# Editing a nanobody against a cotton leucine-rich repeat domain

The target was a disease resistance R13L4/SHOC-2-like LRR domain-containing protein from Gossypium (cotton), possibly just one domain of it. The site lay near the start of the sequence, where a short helix, loops and a strand formed a leucine-rich surface.

Target sequence: MNLRGTIPSQLGKLSFLLSLDLSSNNFYGHLPTELGQLHRLRIIQLSYNGLNGEIPTWLGNLHRVQRLEMKNNNFTGTIHQTLVNMSNLEILNLEFNQLSVQAPSSIVNISSLKAIDPIK

Starting nanobody: QVQLQESGGGLVEAGGSLRLSCLGSGLTSSILAYGWFRQAPGKEREFVASITSILNIINYADSVKGRFTISRDNAKNTVYLQMSSLKPEDTAVYYCAGNIDDEPDVWGQGTQVTVSS

Nothing was tested at the bench, so all structures and binding effects here are computed predictions. Residues are numbered sequentially along each chain, without an antibody numbering scheme.

At the start, the binder's CDR2 lay across target Leu11, Leu14, Leu17, Leu22 and Phe27, while CDR3 met target Ser15 and Phe16. Framework Phe37 and Phe47 rested on target Phe16 and Leu18, respectively. Each mutant was compared with the parent sequence, meaning the best design up to that point. Edited positions always belong to the binder.

## Thr28Val and Thr52Ser

Thr28 in CDR1 had no steady target contact, and Thr52 in CDR2 packed against target Leu14. The mutant was a better predicted binder, and both edits were carried forward. Val28 still made no steady contact and Ser52 still met Leu14 despite losing a methyl group, so the contacts did not explain the gain.

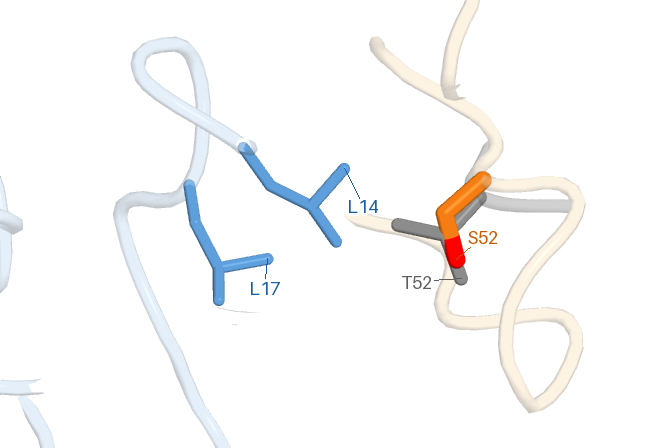
Thr52Ser beside target Leu14 and Leu17, with the old side chain gray, the new one orange and target residues blue. Each close-up shows one of several predicted models, with close polar atoms joined by dashes; the text goes by what most predictions agree on, which may be fewer bonds.

## Ile54Tyr and Asn99Tyr

Ile54 in CDR2 touched target Pro8, Gln10 and Leu11. Asn99 in CDR3 lay against target Leu14 and Phe16 and hydrogen-bonded to Ser15, including its backbone. With two tyrosines, the nanobody became a far poorer predicted binder, and the edits were dropped. It could not be placed reliably on the target. Either ring may have been too bulky, and Tyr99 also lacked the amide that suited Ser15.

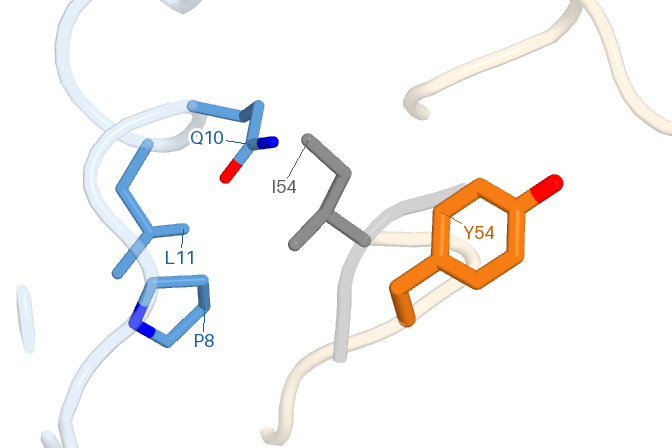
Ile54Tyr with target Pro8, Gln10 and Leu11.

## Leu55Tyr and Asp101Glu

Leu55 in CDR2 sat against target Pro8, Leu11 and Leu22, while Asp101 in CDR3 only grazed target Gln10. This pair gave a better predicted binder and entered the parent sequence.

Tyr55 kept the leucine's partners and also reached target Leu3 and Phe27, and the longer Glu101 hydrogen-bonded to Gln10. Binder Asn59 added packing with target Leu18, though Ile54 left target Pro8. A broad ring plausibly covered the hydrophobic patch more fully, but either edit could have contributed.

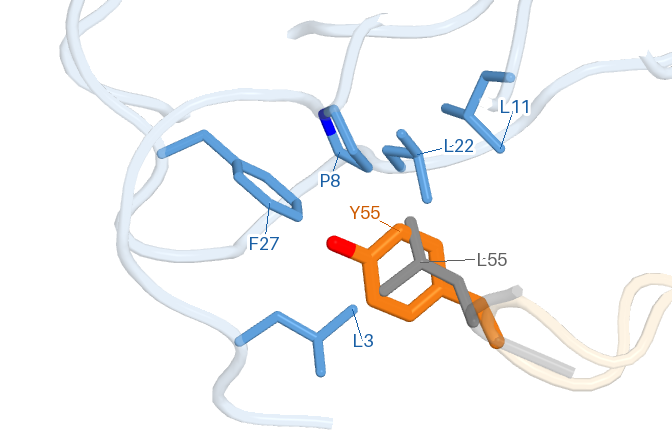
Leu55Tyr among target Leu3, Pro8, Leu11, Leu22 and Phe27.

## Leu32Val and Ile57Gly

Leu32 in CDR1 leaned on target Lys13, and Ile57 in CDR2 on target Leu17. The result was a much poorer predicted binder, so the parent sequence stood. No dependable binding position emerged. Both edits removed nonpolar bulk, which probably left gaps, and glycine may also have loosened CDR2.

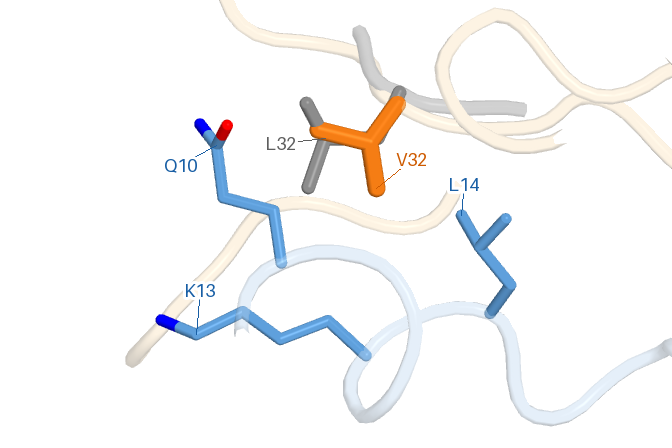
Leu32Val, overlaid on the parent's pose, near target Gln10, Lys13 and Leu14.

## Tyr55Phe and Asn59His

Tyr55 covered the target's Leu3, Pro8, Leu11, Leu22 and Phe27 patch. Asn59 in CDR2 packed against target Leu18 and Ser19 and hydrogen-bonded to their backbone. The mutant was a far poorer predicted binder and was set aside.

Yet Phe55 touched the same patch, and His59 kept the backbone bonds while adding target Leu17. Binder Asp105 even gained a salt bridge with target Lys13. The contacts offered no explanation, though the missing hydroxyl or the fit of the histidine ring may have mattered.

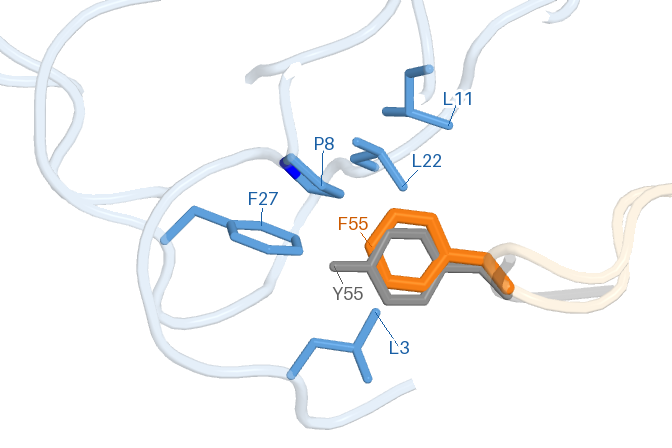
Tyr55Phe against target Leu3, Pro8, Leu11, Leu22 and Phe27.

## Tyr55Leu and Asn99Glu

These edits replaced the ring on the hydrophobic patch and the amide beside target Leu14, Ser15 and Phe16. They made a much poorer predicted binder, and neither was kept. Leu55 no longer reached target Leu3 or Phe27. Glu99 still bonded to Ser15 and added a bond to the Phe16 backbone, but burying a charge among nonpolar side chains may have cost more than those bonds returned.

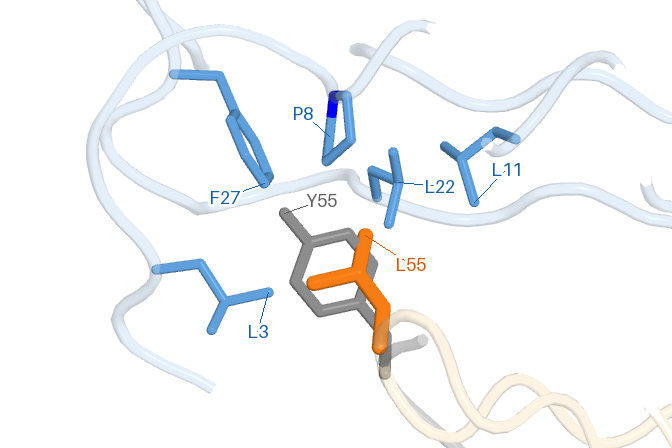
Tyr55Leu with target Leu3, Pro8, Leu11, Leu22 and Phe27.

## Gly35Ala and Ser50Arg

Gly35 in CDR1 brushed target Phe16, and Ser50 in CDR2 packed against the same ring. A far poorer predicted binder resulted, and it was discarded. The complex had no convincing arrangement. Small residues probably left room for Phe16, which an added methyl or a long, charged arginine could have crowded.

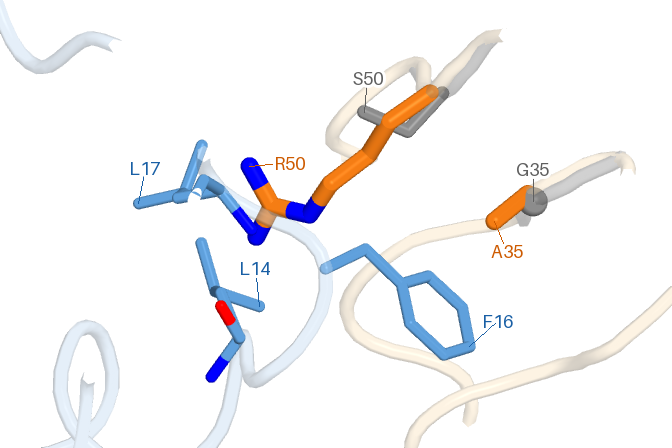
Ser50Arg and Gly35Ala, overlaid on the parent's pose, near target Leu14, Phe16 and Leu17.

## Asn59Glu and Asn99Val

Asn59 bonded to the backbone of target Leu18 and Ser19, and Asn99 to target Ser15. This mutant was a much poorer predicted binder and went no further. Glu59 packed against target Leu17 and Ser19, and Val99 against target Lys13 and Phe16, but neither formed hydrogen bonds. Binder Ala97 also lost target Phe16. Losing the polar anchors was a likely cause, since neither new side chain would normally donate a hydrogen bond.

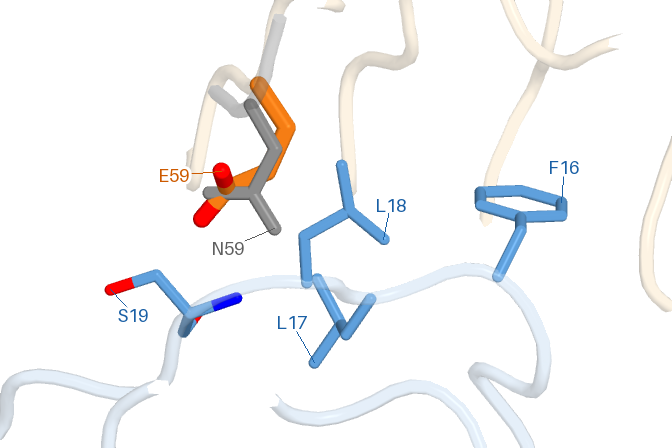
Asn59Glu beside target Phe16, Leu17, Leu18 and Ser19.

## Ala33Gly and Gly98Leu

Ala33 in CDR1 lightly touched target Leu14 and Phe16, and Gly98 in CDR3 skimmed Phe16. The mutant came out as a better predicted binder and became the parent sequence.

Neither new residue made more than glancing contact. However, binder Ser52 packed against Leu14, Asp105 formed a salt bridge with target Lys13, and Asn99 moved its backbone-directed bond from target Ser15 to Lys13. The edits may have acted indirectly, by adjusting how the loops sat.

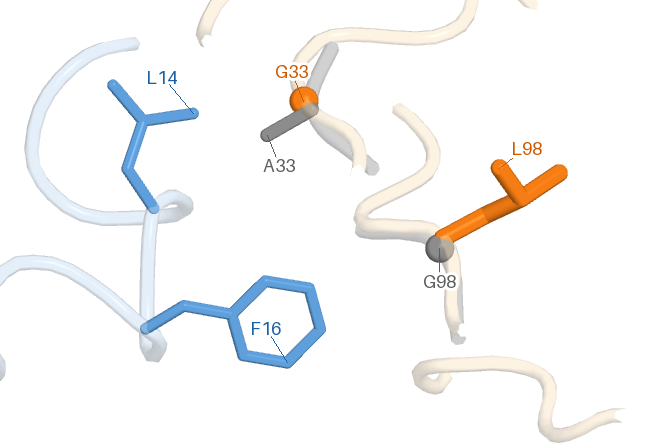
Ala33Gly and Gly98Leu near target Leu14 and Phe16.

## Ile57Val and Pro104Trp

Ile57 rested on target Leu17, while Pro104 in CDR3 had only marginal contact with target Lys13. Changing both produced a far poorer predicted binder, which was not retained. Its placement on the target was uncertain. Valine may have been too short for Leu17, or swapping rigid proline for bulky tryptophan may have disturbed CDR3.

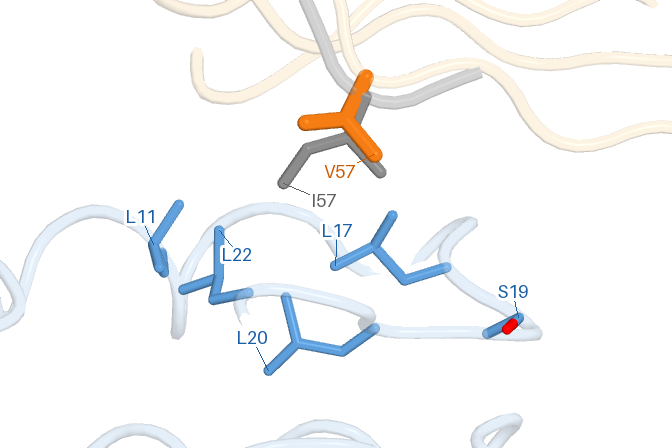
Ile57Val, overlaid on the parent's pose, with target Leu11, Leu17, Ser19, Leu20 and Leu22.

## Tyr55Leu and Asn59Ser

Tyr55 still spanned the hydrophobic patch, and Asn59 held the backbone of target Leu18 and Ser19. The smaller pair made a much poorer predicted binder, leaving the parent sequence unchanged. Ser59 preserved the backbone bonds, but Leu55 reached only target Leu3 and Pro8, and binder Asn99 lost target Lys13 and Leu14. New contacts, such as binder Ile57 with target Leu11, apparently did not compensate.

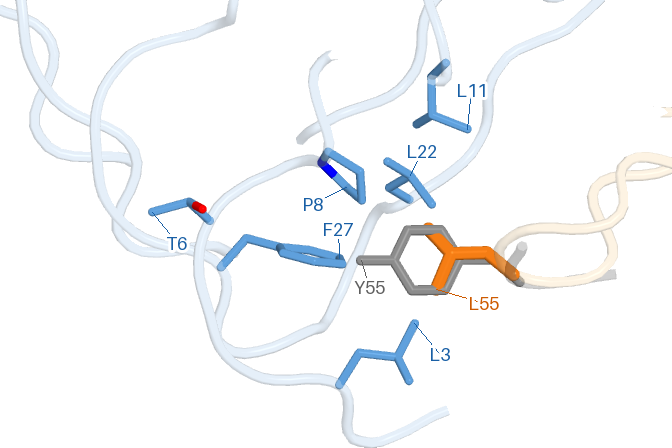
Tyr55Leu near target Leu3, Pro8, Leu11, Leu22 and Phe27.

## Asn59Gln and Asp105Ser

Asn59 bonded to the target backbone at Leu18 and Ser19. Asp105 in CDR3 paired with target Lys13 and hydrogen-bonded to target Ser15. This was a far poorer predicted binder, and both edits were dropped.

Gln59 kept the backbone bonds but packed against target Leu17, which binder Ile57 no longer touched. Ser105 could not form the salt bridge, and binder Glu103 lost its backbone bond to Lys13. The longer amide, the missing charge or both could have been responsible.

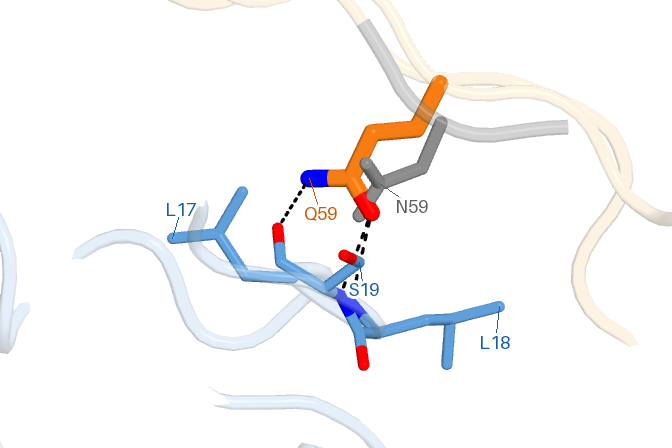
Asn59Gln with target Leu17, Leu18 and Ser19.

## Leu98Ile and Asp105Pro

Leu98 only grazed target Phe16, whereas Asp105 engaged target Lys13 and Ser15. The mutant proved a much poorer predicted binder and was not adopted. Ile98 stayed peripheral, Pro105 packed against Phe16 in place of the polar bonds, and the nanobody shifted. Binder Tyr55 lost target Leu22, and Ile57 lost target Leu17. Removing the acidic anchor or constraining the CDR3 backbone may have unsettled the wider interface.

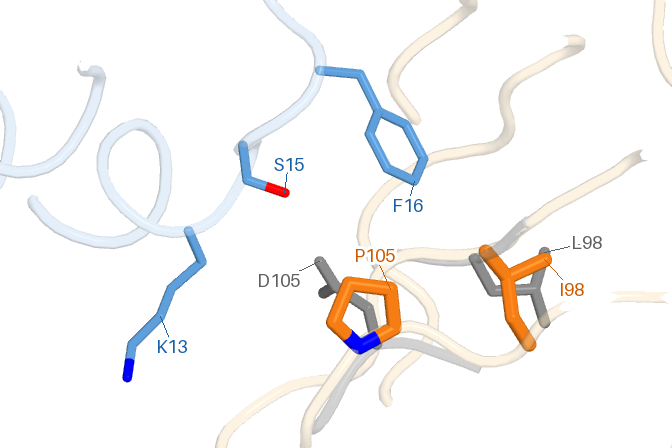
Asp105Pro and Leu98Ile near target Lys13, Ser15 and Phe16.

## Tyr55Asp and Ile100Pro

Tyr55 lay on the hydrophobic patch, and Ile100 in CDR3 just brushed target Lys13. Together the edits gave a far poorer predicted binder, so the parent sequence stayed. No reliable complex was obtained. A short, charged aspartate was probably ill suited to the target's leucines, and proline may also have distorted CDR3.

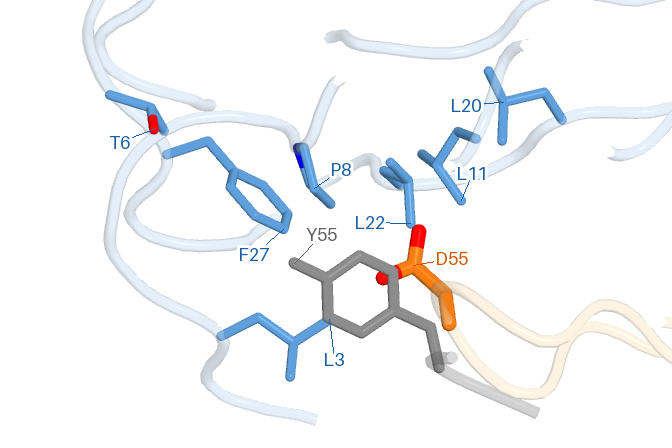
Tyr55Asp, overlaid on the parent's pose, among target Leu3, Pro8, Leu11, Leu22 and Phe27.

## Leu98Tyr and Asp102Asn

Both CDR3 residues made slight contact, Leu98 with target Phe16 and Asp102 with target Lys13. The mutant was a comparable predicted binder and did not replace the parent sequence. Tyr98 still only skimmed Phe16, and Asn102 had no steady partner. These side chains seemed peripheral enough to tolerate the changes.

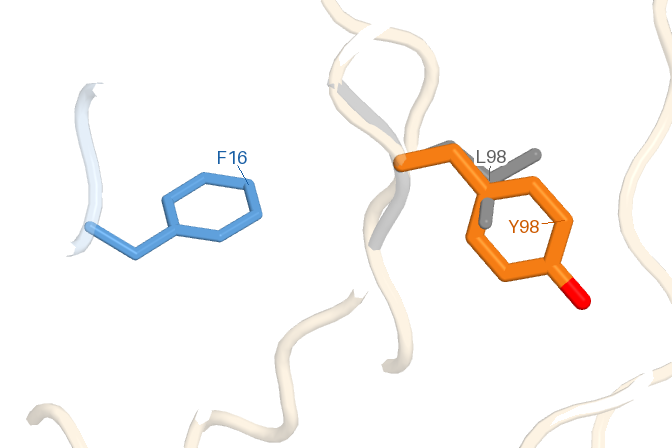
Leu98Tyr beside target Phe16.

## Tyr55His and Asn99Leu

Tyr55 covered its patch, while Asn99 packed against target Lys13, Leu14 and Phe16 and bonded to Ser15 and the Lys13 backbone. Replacing them yielded a much poorer predicted binder, which was set aside. It found no well-defined position on the target. Histidine offered a smaller, more polar ring, and leucine matched asparagine's size without its hydrogen-bonding groups, so either could have hurt.

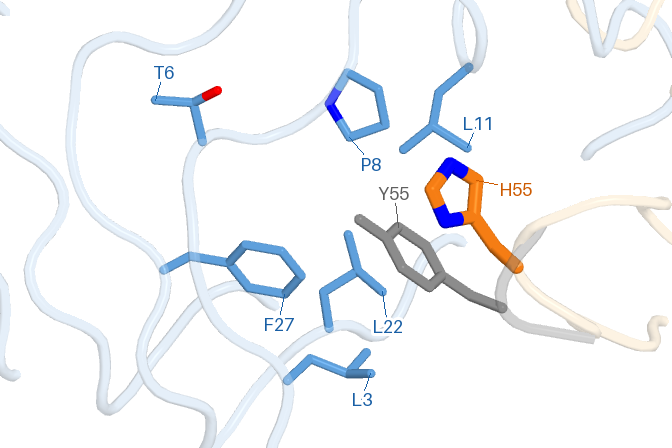
Tyr55His, overlaid on the parent's pose, with target Leu3, Pro8, Leu11, Leu22 and Phe27.

## Leu98Gly and Asn99Gln

Leu98 lightly touched target Phe16, next to Asn99 and its bonds to target Lys13 and Ser15. The mutant was a far poorer predicted binder, and neither edit was kept. Gln99 reproduced the asparagine's contacts, but Gly98 had no steady contact and binder Asp105 lost its bond to Ser15, although Ile100 gained a backbone bond to Lys13. The contacts explained little, but a looser loop or an overlong amide might have been the cause.

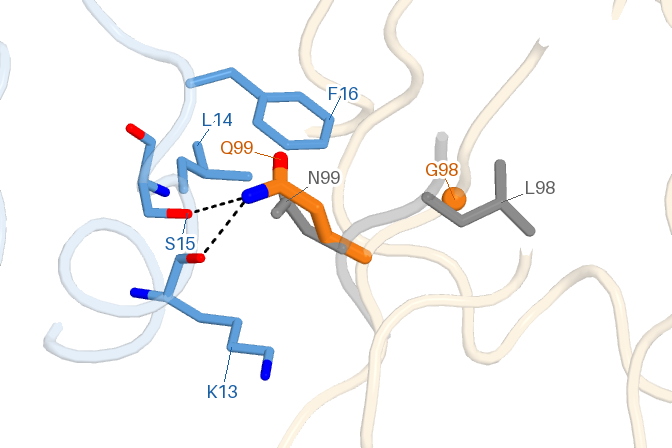
Asn99Gln and Leu98Gly with target Lys13, Leu14, Ser15 and Phe16.

## What this target wants from a binder

The best design carried Thr28Val, Ala33Gly, Thr52Ser, Leu55Tyr, Gly98Leu and Asp101Glu. It was a far better predicted binder than the starting nanobody, with a confidently modelled interface.

Final nanobody: QVQLQESGGGLVEAGGSLRLSCLGSGLVSSILGYGWFRQAPGKEREFVASISSIYNIINYADSVKGRFTISRDNAKNTVYLQMSSLKPEDTAVYYCALNIEDEPDVWGQGTQVTVSS

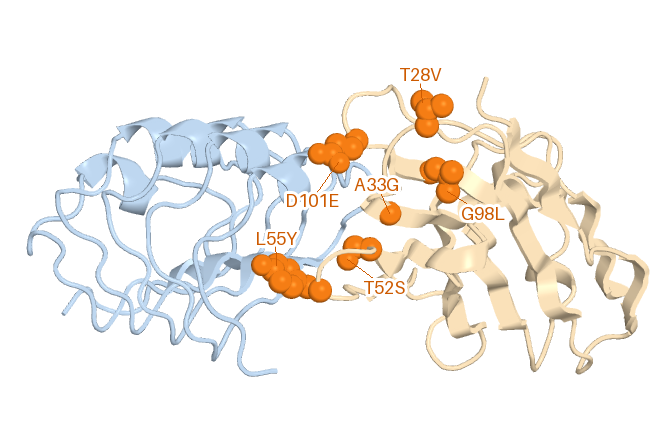
The final complex, with the target pale blue, the binder pale orange and side chains that differ from the start as orange spheres.

Edits always came in pairs, so preferences at single positions remained inferences. The predictions favored tyrosine at binder position 55, spread over target Leu3, Pro8, Leu11, Leu22 and Phe27, and flanked by Ile54 on target Leu11 and Ile57 on target Leu17. Binder Leu32 rested on target Lys13, and Ser52 on target Leu14. Around target Phe16, they favored small binder residues (Gly35, Ser50 and Ala97) alongside framework Phe37.

The favored polar anchors were short: binder Asn59 for the backbone of target Leu18 and Ser19, and binder Asn99 and Asp105 for target Lys13 and Ser15. Every mutant that replaced one of these was a far poorer predicted binder, even when its hydrogen bonds survived. Binder position 102 appeared more forgiving, as did position 98 with leucine or tyrosine.

The predictions argued against trimming the nonpolar contacts at binder positions 32, 55 and 57, putting charge on the leucine patch, crowding target Phe16 and introducing proline into CDR3.